The target is a GLPGLI family protein from Winogradskyella.

Target sequence: MKSVITLFCITLFMSFGYAQDSSSKSPHYILPEFTEGIILMKDGSKLTEVLNYNALSENFAFKKDDEILAMTQTDIGRIDTVYVSNRKFIRKDGVFLELLMKSEVELYLEHKCNLESSTAASGGYGGTSQTTSGRTVSSIENRGNLYGLELPEMYKVKPIKEYWFYKDDVVTKFKSLSQLKKLYKDRKKDIKTYRKTHDVDTKEPLTIVQLIEHLESDQ

Starting binder: PSLIEFLEFIVKKTGNPELISLIEELKKEVTEEVVDKMQQIAIKDRERFTPEQYAFFWLLTSVILKQSR

Every structure here is a computed model, and every binding outcome is a prediction from those models rather than a measurement.

## Variant 1

E32S/F56M is far inferior to the starting design by the score. Originally, binder Glu32 in helix 3 lies against target Gln73, and Phe56 in helix 4 covers target Leu149, Leu151 and Pro152. The variant cannot be placed reliably, so neither mutation can be singled out. The start remains the incumbent.

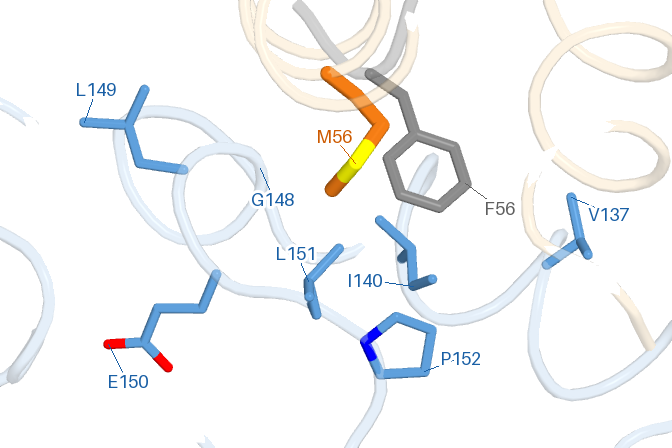
F56M beside target Leu149, Leu151 and Pro152, with the old side chain gray, the new one orange and target residues blue. Here and below, any dashes link polar atoms that lie close in one sampled model; the discussion ignores those that don't recur across predictions.

## Variant 2

F56W/S62N brings a large predicted loss. The incumbent's Phe56 meets a nonpolar target loop, while its Ser62, also in helix 4, sits against target Ser57. Both replacements are larger and may crowd these sites, though no dependable complex emerges to show it.

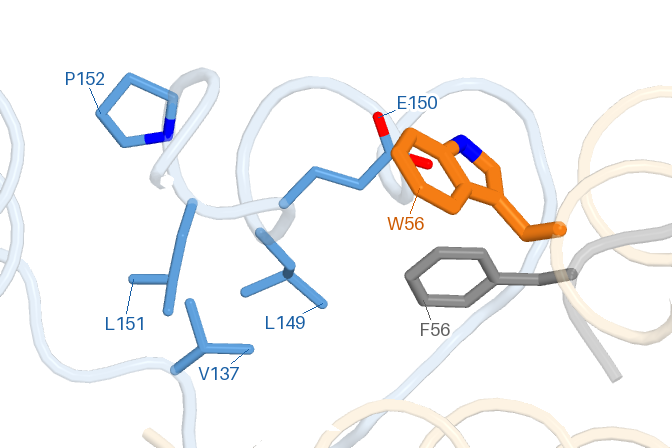
F56W near target Val137 and Leu149 through Pro152.

## Variant 3

K66N/Q67K is predicted to diminish binding sharply. In helix 4, binder Lys66 forms a salt bridge with target Glu58, whereas Gln67 only grazes target Leu115. The new placement is uncertain, but asparagine cannot supply the charge, and a lysine one position along probably points elsewhere.

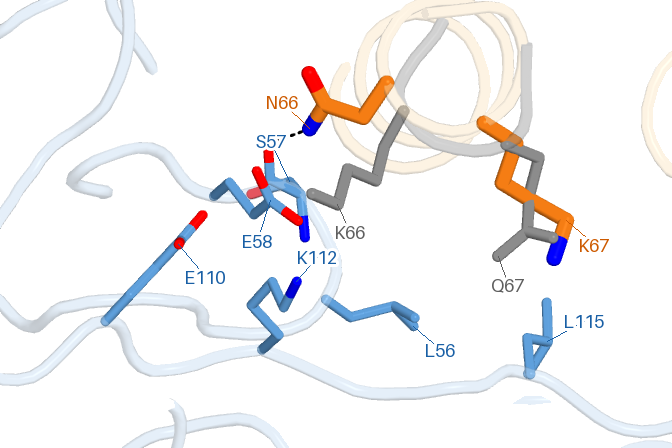
K66N/Q67K with target Leu56, Glu58 and Leu115.

## Variant 4

The predicted effect of D36Y/S62T is strongly negative. Binder Asp36 in helix 3 hydrogen-bonds to the backbone of target Gln73 and Thr74, and to the Thr74 side chain. Tyrosine is unlikely to reproduce this compact network, and threonine adds bulk beside target Ser57. Without a trustworthy model, either could be responsible.

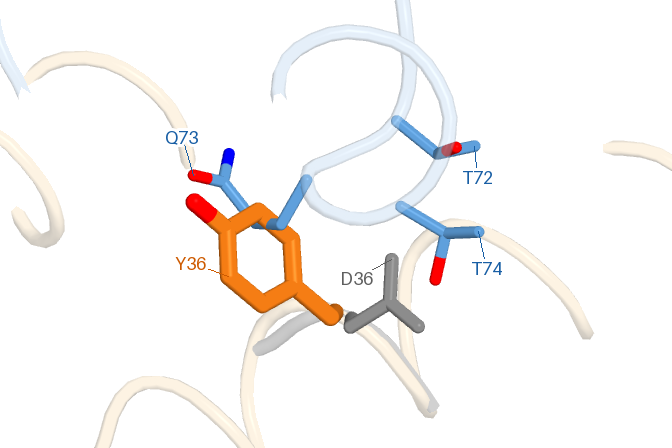
D36Y laid onto the incumbent's pose, beside target Thr72, Gln73 and Thr74.

## Variant 5

Q39H/Q40K is predicted to be damaging. From binder helix 3, Gln39 hydrogen-bonds to both backbone and side chain of target Gln73, and Gln40 to target Thr72. Histidine and lysine may fit this polar stretch less well than neutral amides, although their contacts are unresolved.

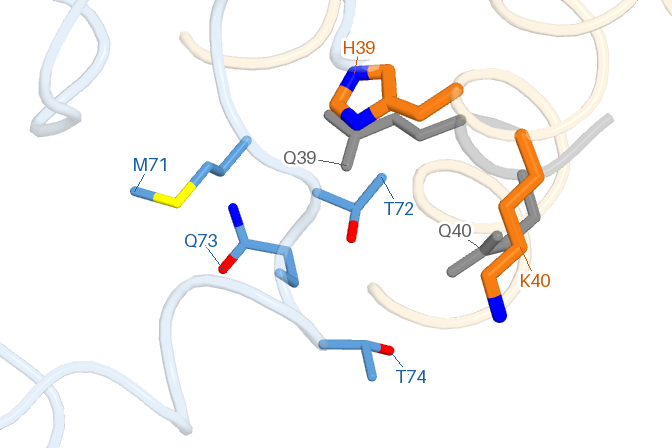
Q39H/Q40K alongside target Met71 through Thr74.

## Variant 6

By the score, E52N/F56H is far inferior. Binder Glu52 in helix 4 merely brushes target Leu149, while Phe56 rests on that residue and its nonpolar neighbors. The more polar histidine is therefore a plausible cause, but the variant has no well-defined binding mode to confirm this.

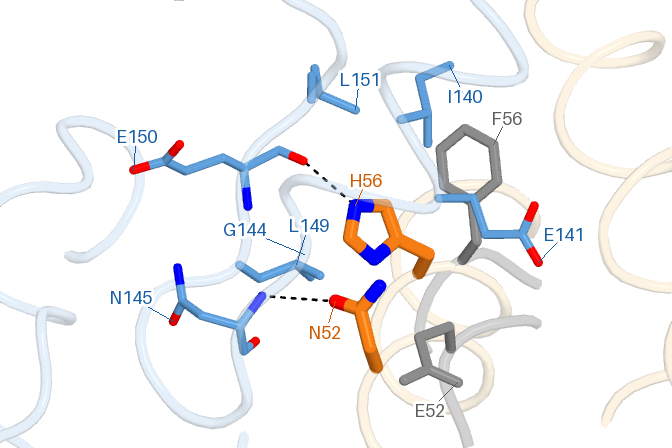
E52N/F56H near target Ile140, Leu149 and Leu151.

## Variant 7

A large predicted loss follows F6G/L59I. Binder Phe6 in helix 1 contacts target Pro152, and Leu59 in helix 4 fits against target Leu56, Glu150 and Leu151. Glycine removes a side chain and may loosen the helix, while isoleucine branches closer to the backbone. Either might explain why no reliable fit is found.

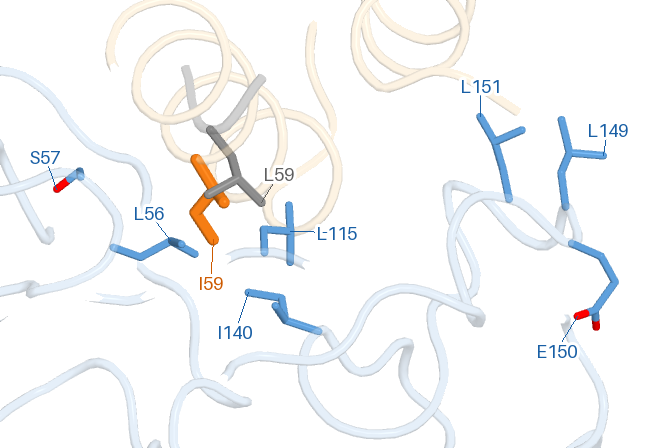
L59I among target Leu56, Ser57, Glu150 and Leu151.

## Variant 8

P17E/W58F is predicted to boost binding greatly and becomes the incumbent. In helix 4, binder Trp58 spans target Ala70, Met71 and Thr72; Phe58 keeps only Ala70. Elsewhere, binder Leu3 gains contact with target Leu151, and binder Pro51 with target Glu67, so the smaller ring may let the binder settle better. Position 17 in helix 2 has no lasting target contact before or after, but could contribute through the fold.

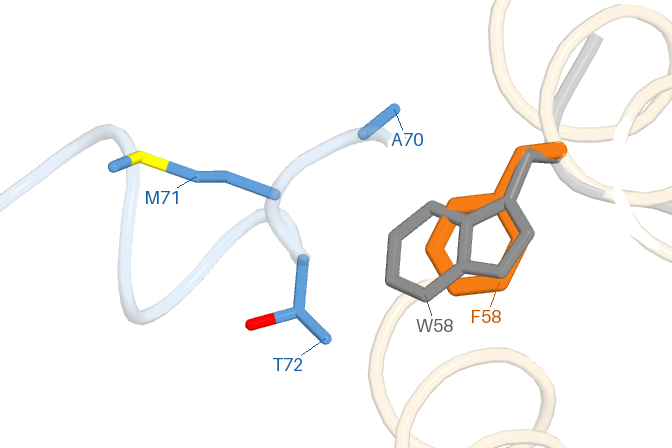
W58F facing target Ala70, Met71 and Thr72.

## Variant 9

F6Q/A55M is predicted to be severely damaging. The incumbent's Phe6 touches target Ser133, Thr136, Pro152 and Met154, and its Ala55 in helix 4 skims target Ile68 and Gly148. Glutamine may sacrifice nonpolar packing, but the variant's placement is too uncertain to separate this from methionine's effect.

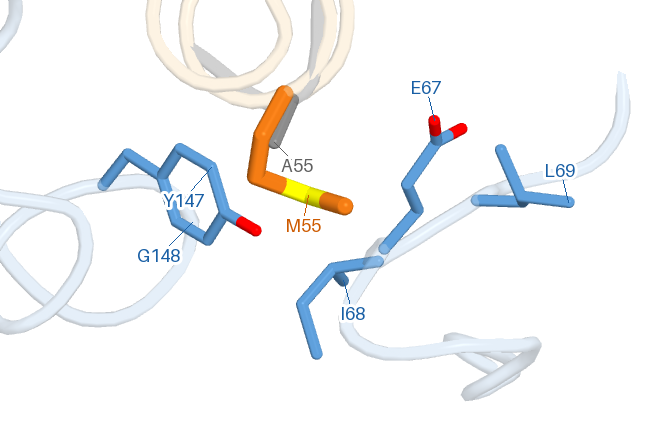
A55M laid onto the incumbent's pose, near target Ile68 and Gly148.

## Variant 10

F6M/A55E yields a predicted gain and is carried forward. The binder shifts: its Met6 lies against target Tyr147, Pro152 and Tyr155, and its Glu55 makes fuller contact with target Ile68 than alanine does. Binder Phe56 gains target Glu150 and Leu151. Binder Leu3 trades target Leu151 for Leu115 and loses a backbone hydrogen bond to Tyr155, while binder Phe9 leaves target Val137. A flexible, nonpolar methionine may suit this arrangement, though the credit cannot be divided.

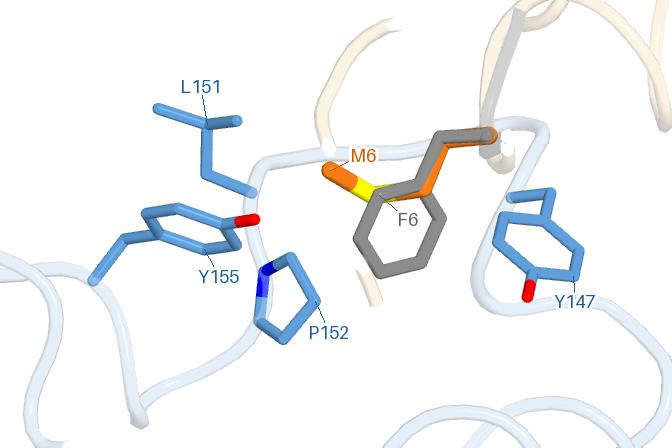
F6M with target Tyr147, Pro152 and Tyr155, the old binder laid onto the new pose.

## Variant 11

M6I/F56Q is inferior by the score. Binder Ile6 retains target Tyr147 and Pro152 but loses Tyr155. Where binder Phe56 presses against target Glu150 and Leu151, Gln56 only grazes Tyr147, Gly148 and Glu150. The thinner packing seems to outweigh a new contact between binder Phe9 and target Ile140.

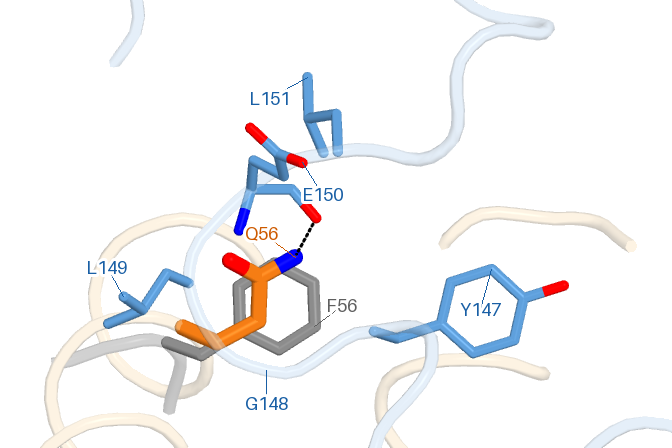
F56Q along target Tyr147 through Leu151.

## Variant 12

For F58R/L65S, the predicted effect is strongly negative. On binder helix 4, Phe58 covers target Ala70 and Leu65 leans on target Gln73. No convincing complex results; a charge beside alanine's methyl group and the loss of leucine's bulk are both possible causes.

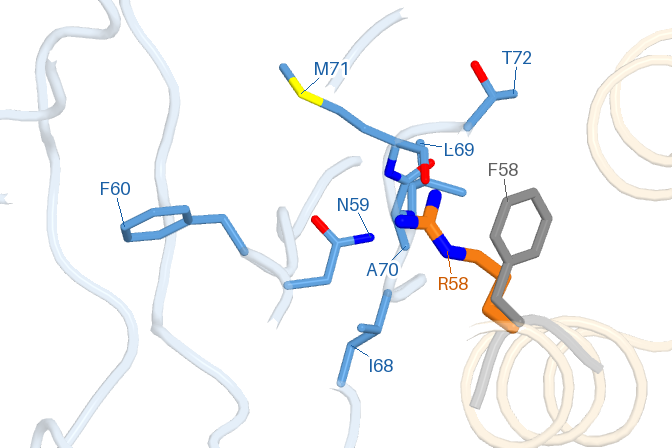
F58R laid onto the incumbent's pose, near target Phe60 and Ile68 through Thr72.

## Variant 13

E52A/Y54D is predicted to diminish binding greatly. In helix 4, binder Glu52 now rests on target Leu149, and Tyr54 on target Leu69. Both side chains shrink, and aspartate would bring a charge toward leucine. These remain inferences, since the new arrangement is unresolved.

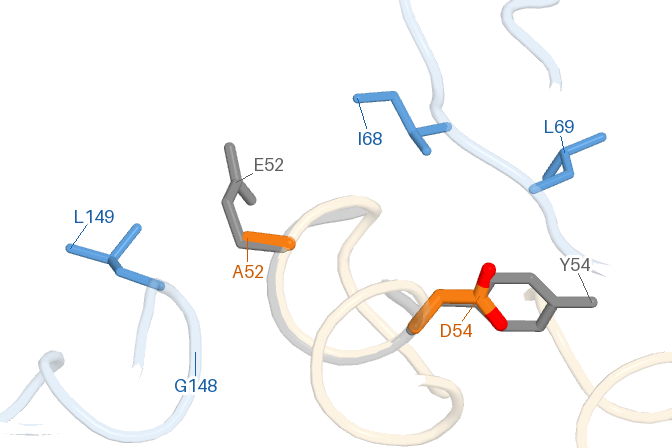
E52A/Y54D laid onto the incumbent's pose, with target Leu69 and Leu149.

## Variant 14

P1M/Q39T produces a large predicted loss. Binder Pro1, in the terminal loop, touches target Met154 and makes a backbone hydrogen bond to Tyr155. Binder Gln39 hydrogen-bonds to target Gln73, which the shorter threonine may fail to reach. The variant cannot be positioned with confidence, leaving both mutations suspect.

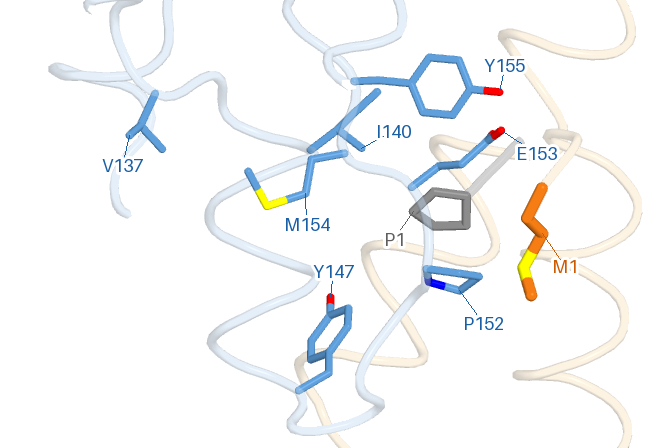
P1M near target Pro152, Met154 and Tyr155.

## Variant 15

I43V/F56M is predicted to be advantageous and becomes the incumbent. Binder Met56 keeps phenylalanine's contacts with target Glu150 and Leu151 and adds Tyr147, while binder Leu59 gains target Leu151. Position 43 in helix 3 scarcely reaches target Thr72 either way. Methionine's flexibility may help it follow the loop, though its effect is not isolated. F56M also appears in variant 1, so the accompanying mutation or the surrounding design appears to matter.

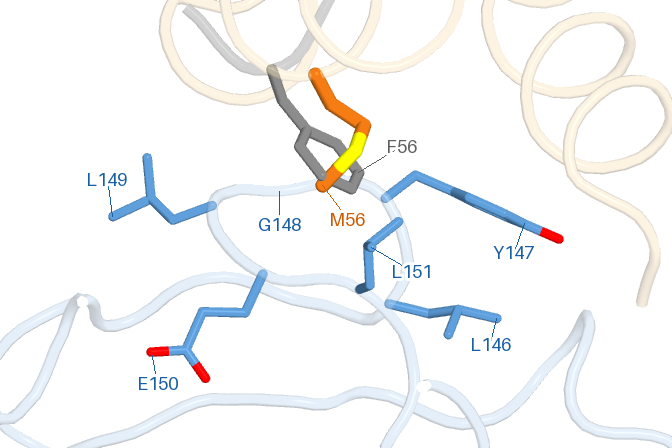
F56M beside target Tyr147, Glu150 and Leu151.

## Variant 16

The predicted effect of E32S/E52Y is negative. Binder Ser32 keeps only a faint touch on target Gln73, and Tyr52 moves from target Gly148 and Leu149 to Ile140 and Gly144. Binder Met6 also loses target Tyr147, and Met56 loses target Glu150. Tyrosine's new contacts apparently do not repay these losses.

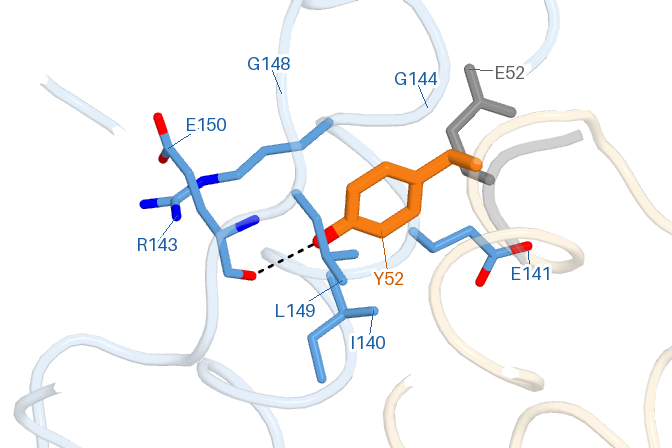
E52Y among target Ile140, Gly144, Gly148 and Leu149.

## Variant 17

P1M/E55D is inferior to the incumbent by the score. Binder Met1 lacks proline's backbone hydrogen bond to target Tyr155 and only brushes that region. Binder Asp55 still meets target Ile68 but loses glutamate's hydrogen bond to Tyr29, plausibly because it is shorter. Binder Ile10 also parts from target Tyr147.

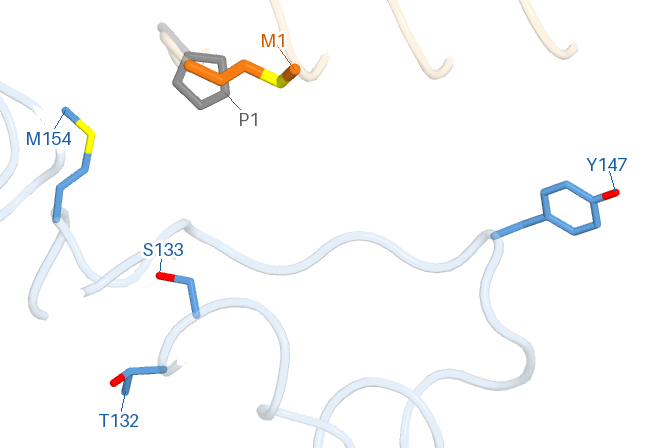
P1M with target Thr132, Ser133, Tyr147 and Met154.

## The best design and what the predictions favor

Variant 15 is the best overall, carrying F6M/P17E/I43V/A55E/F56M/W58F. It is far superior to the start by the score, and its interface is modeled with confidence.

Final binder: PSLIEMLEFIVKKTGNEELISLIEELKKEVTEEVVDKMQQIAVKDRERFTPEQYEMFFLLTSVILKQSR

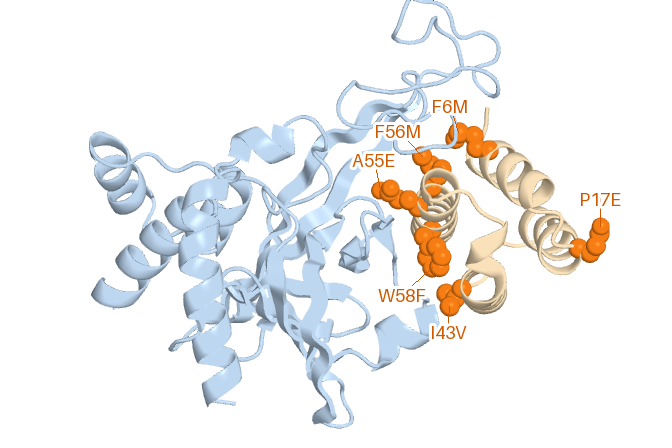
The final complex, with the target pale blue, the binder pale orange and side chains that differ from the start as orange spheres.

The predictions favor keeping the binder's polar anchors: Asp36 and Gln39 against target Thr72 through Thr74, Arg46 paired with target Glu67, and Lys66 with target Glu58. Binder Pro1 and Glu55 add hydrogen bonds to target Tyr155 and Tyr29, respectively.

Along target Tyr147 through Tyr155, they favor nonpolar binder side chains, with flexible methionines at 6 and 56 supported by Leu3, Phe9, Ile10 and Leu59. Target Leu69 and Ala70 suit the binder's aromatic Tyr54 and Phe58, with phenylalanine apparently preferable to tryptophan at 58.

They disfavor variants with glycine or glutamine at binder position 6, polar residues at 56, charges at 54 or 58, or replaced anchors. Because every variant pairs mutations, these preferences for single positions remain inferences.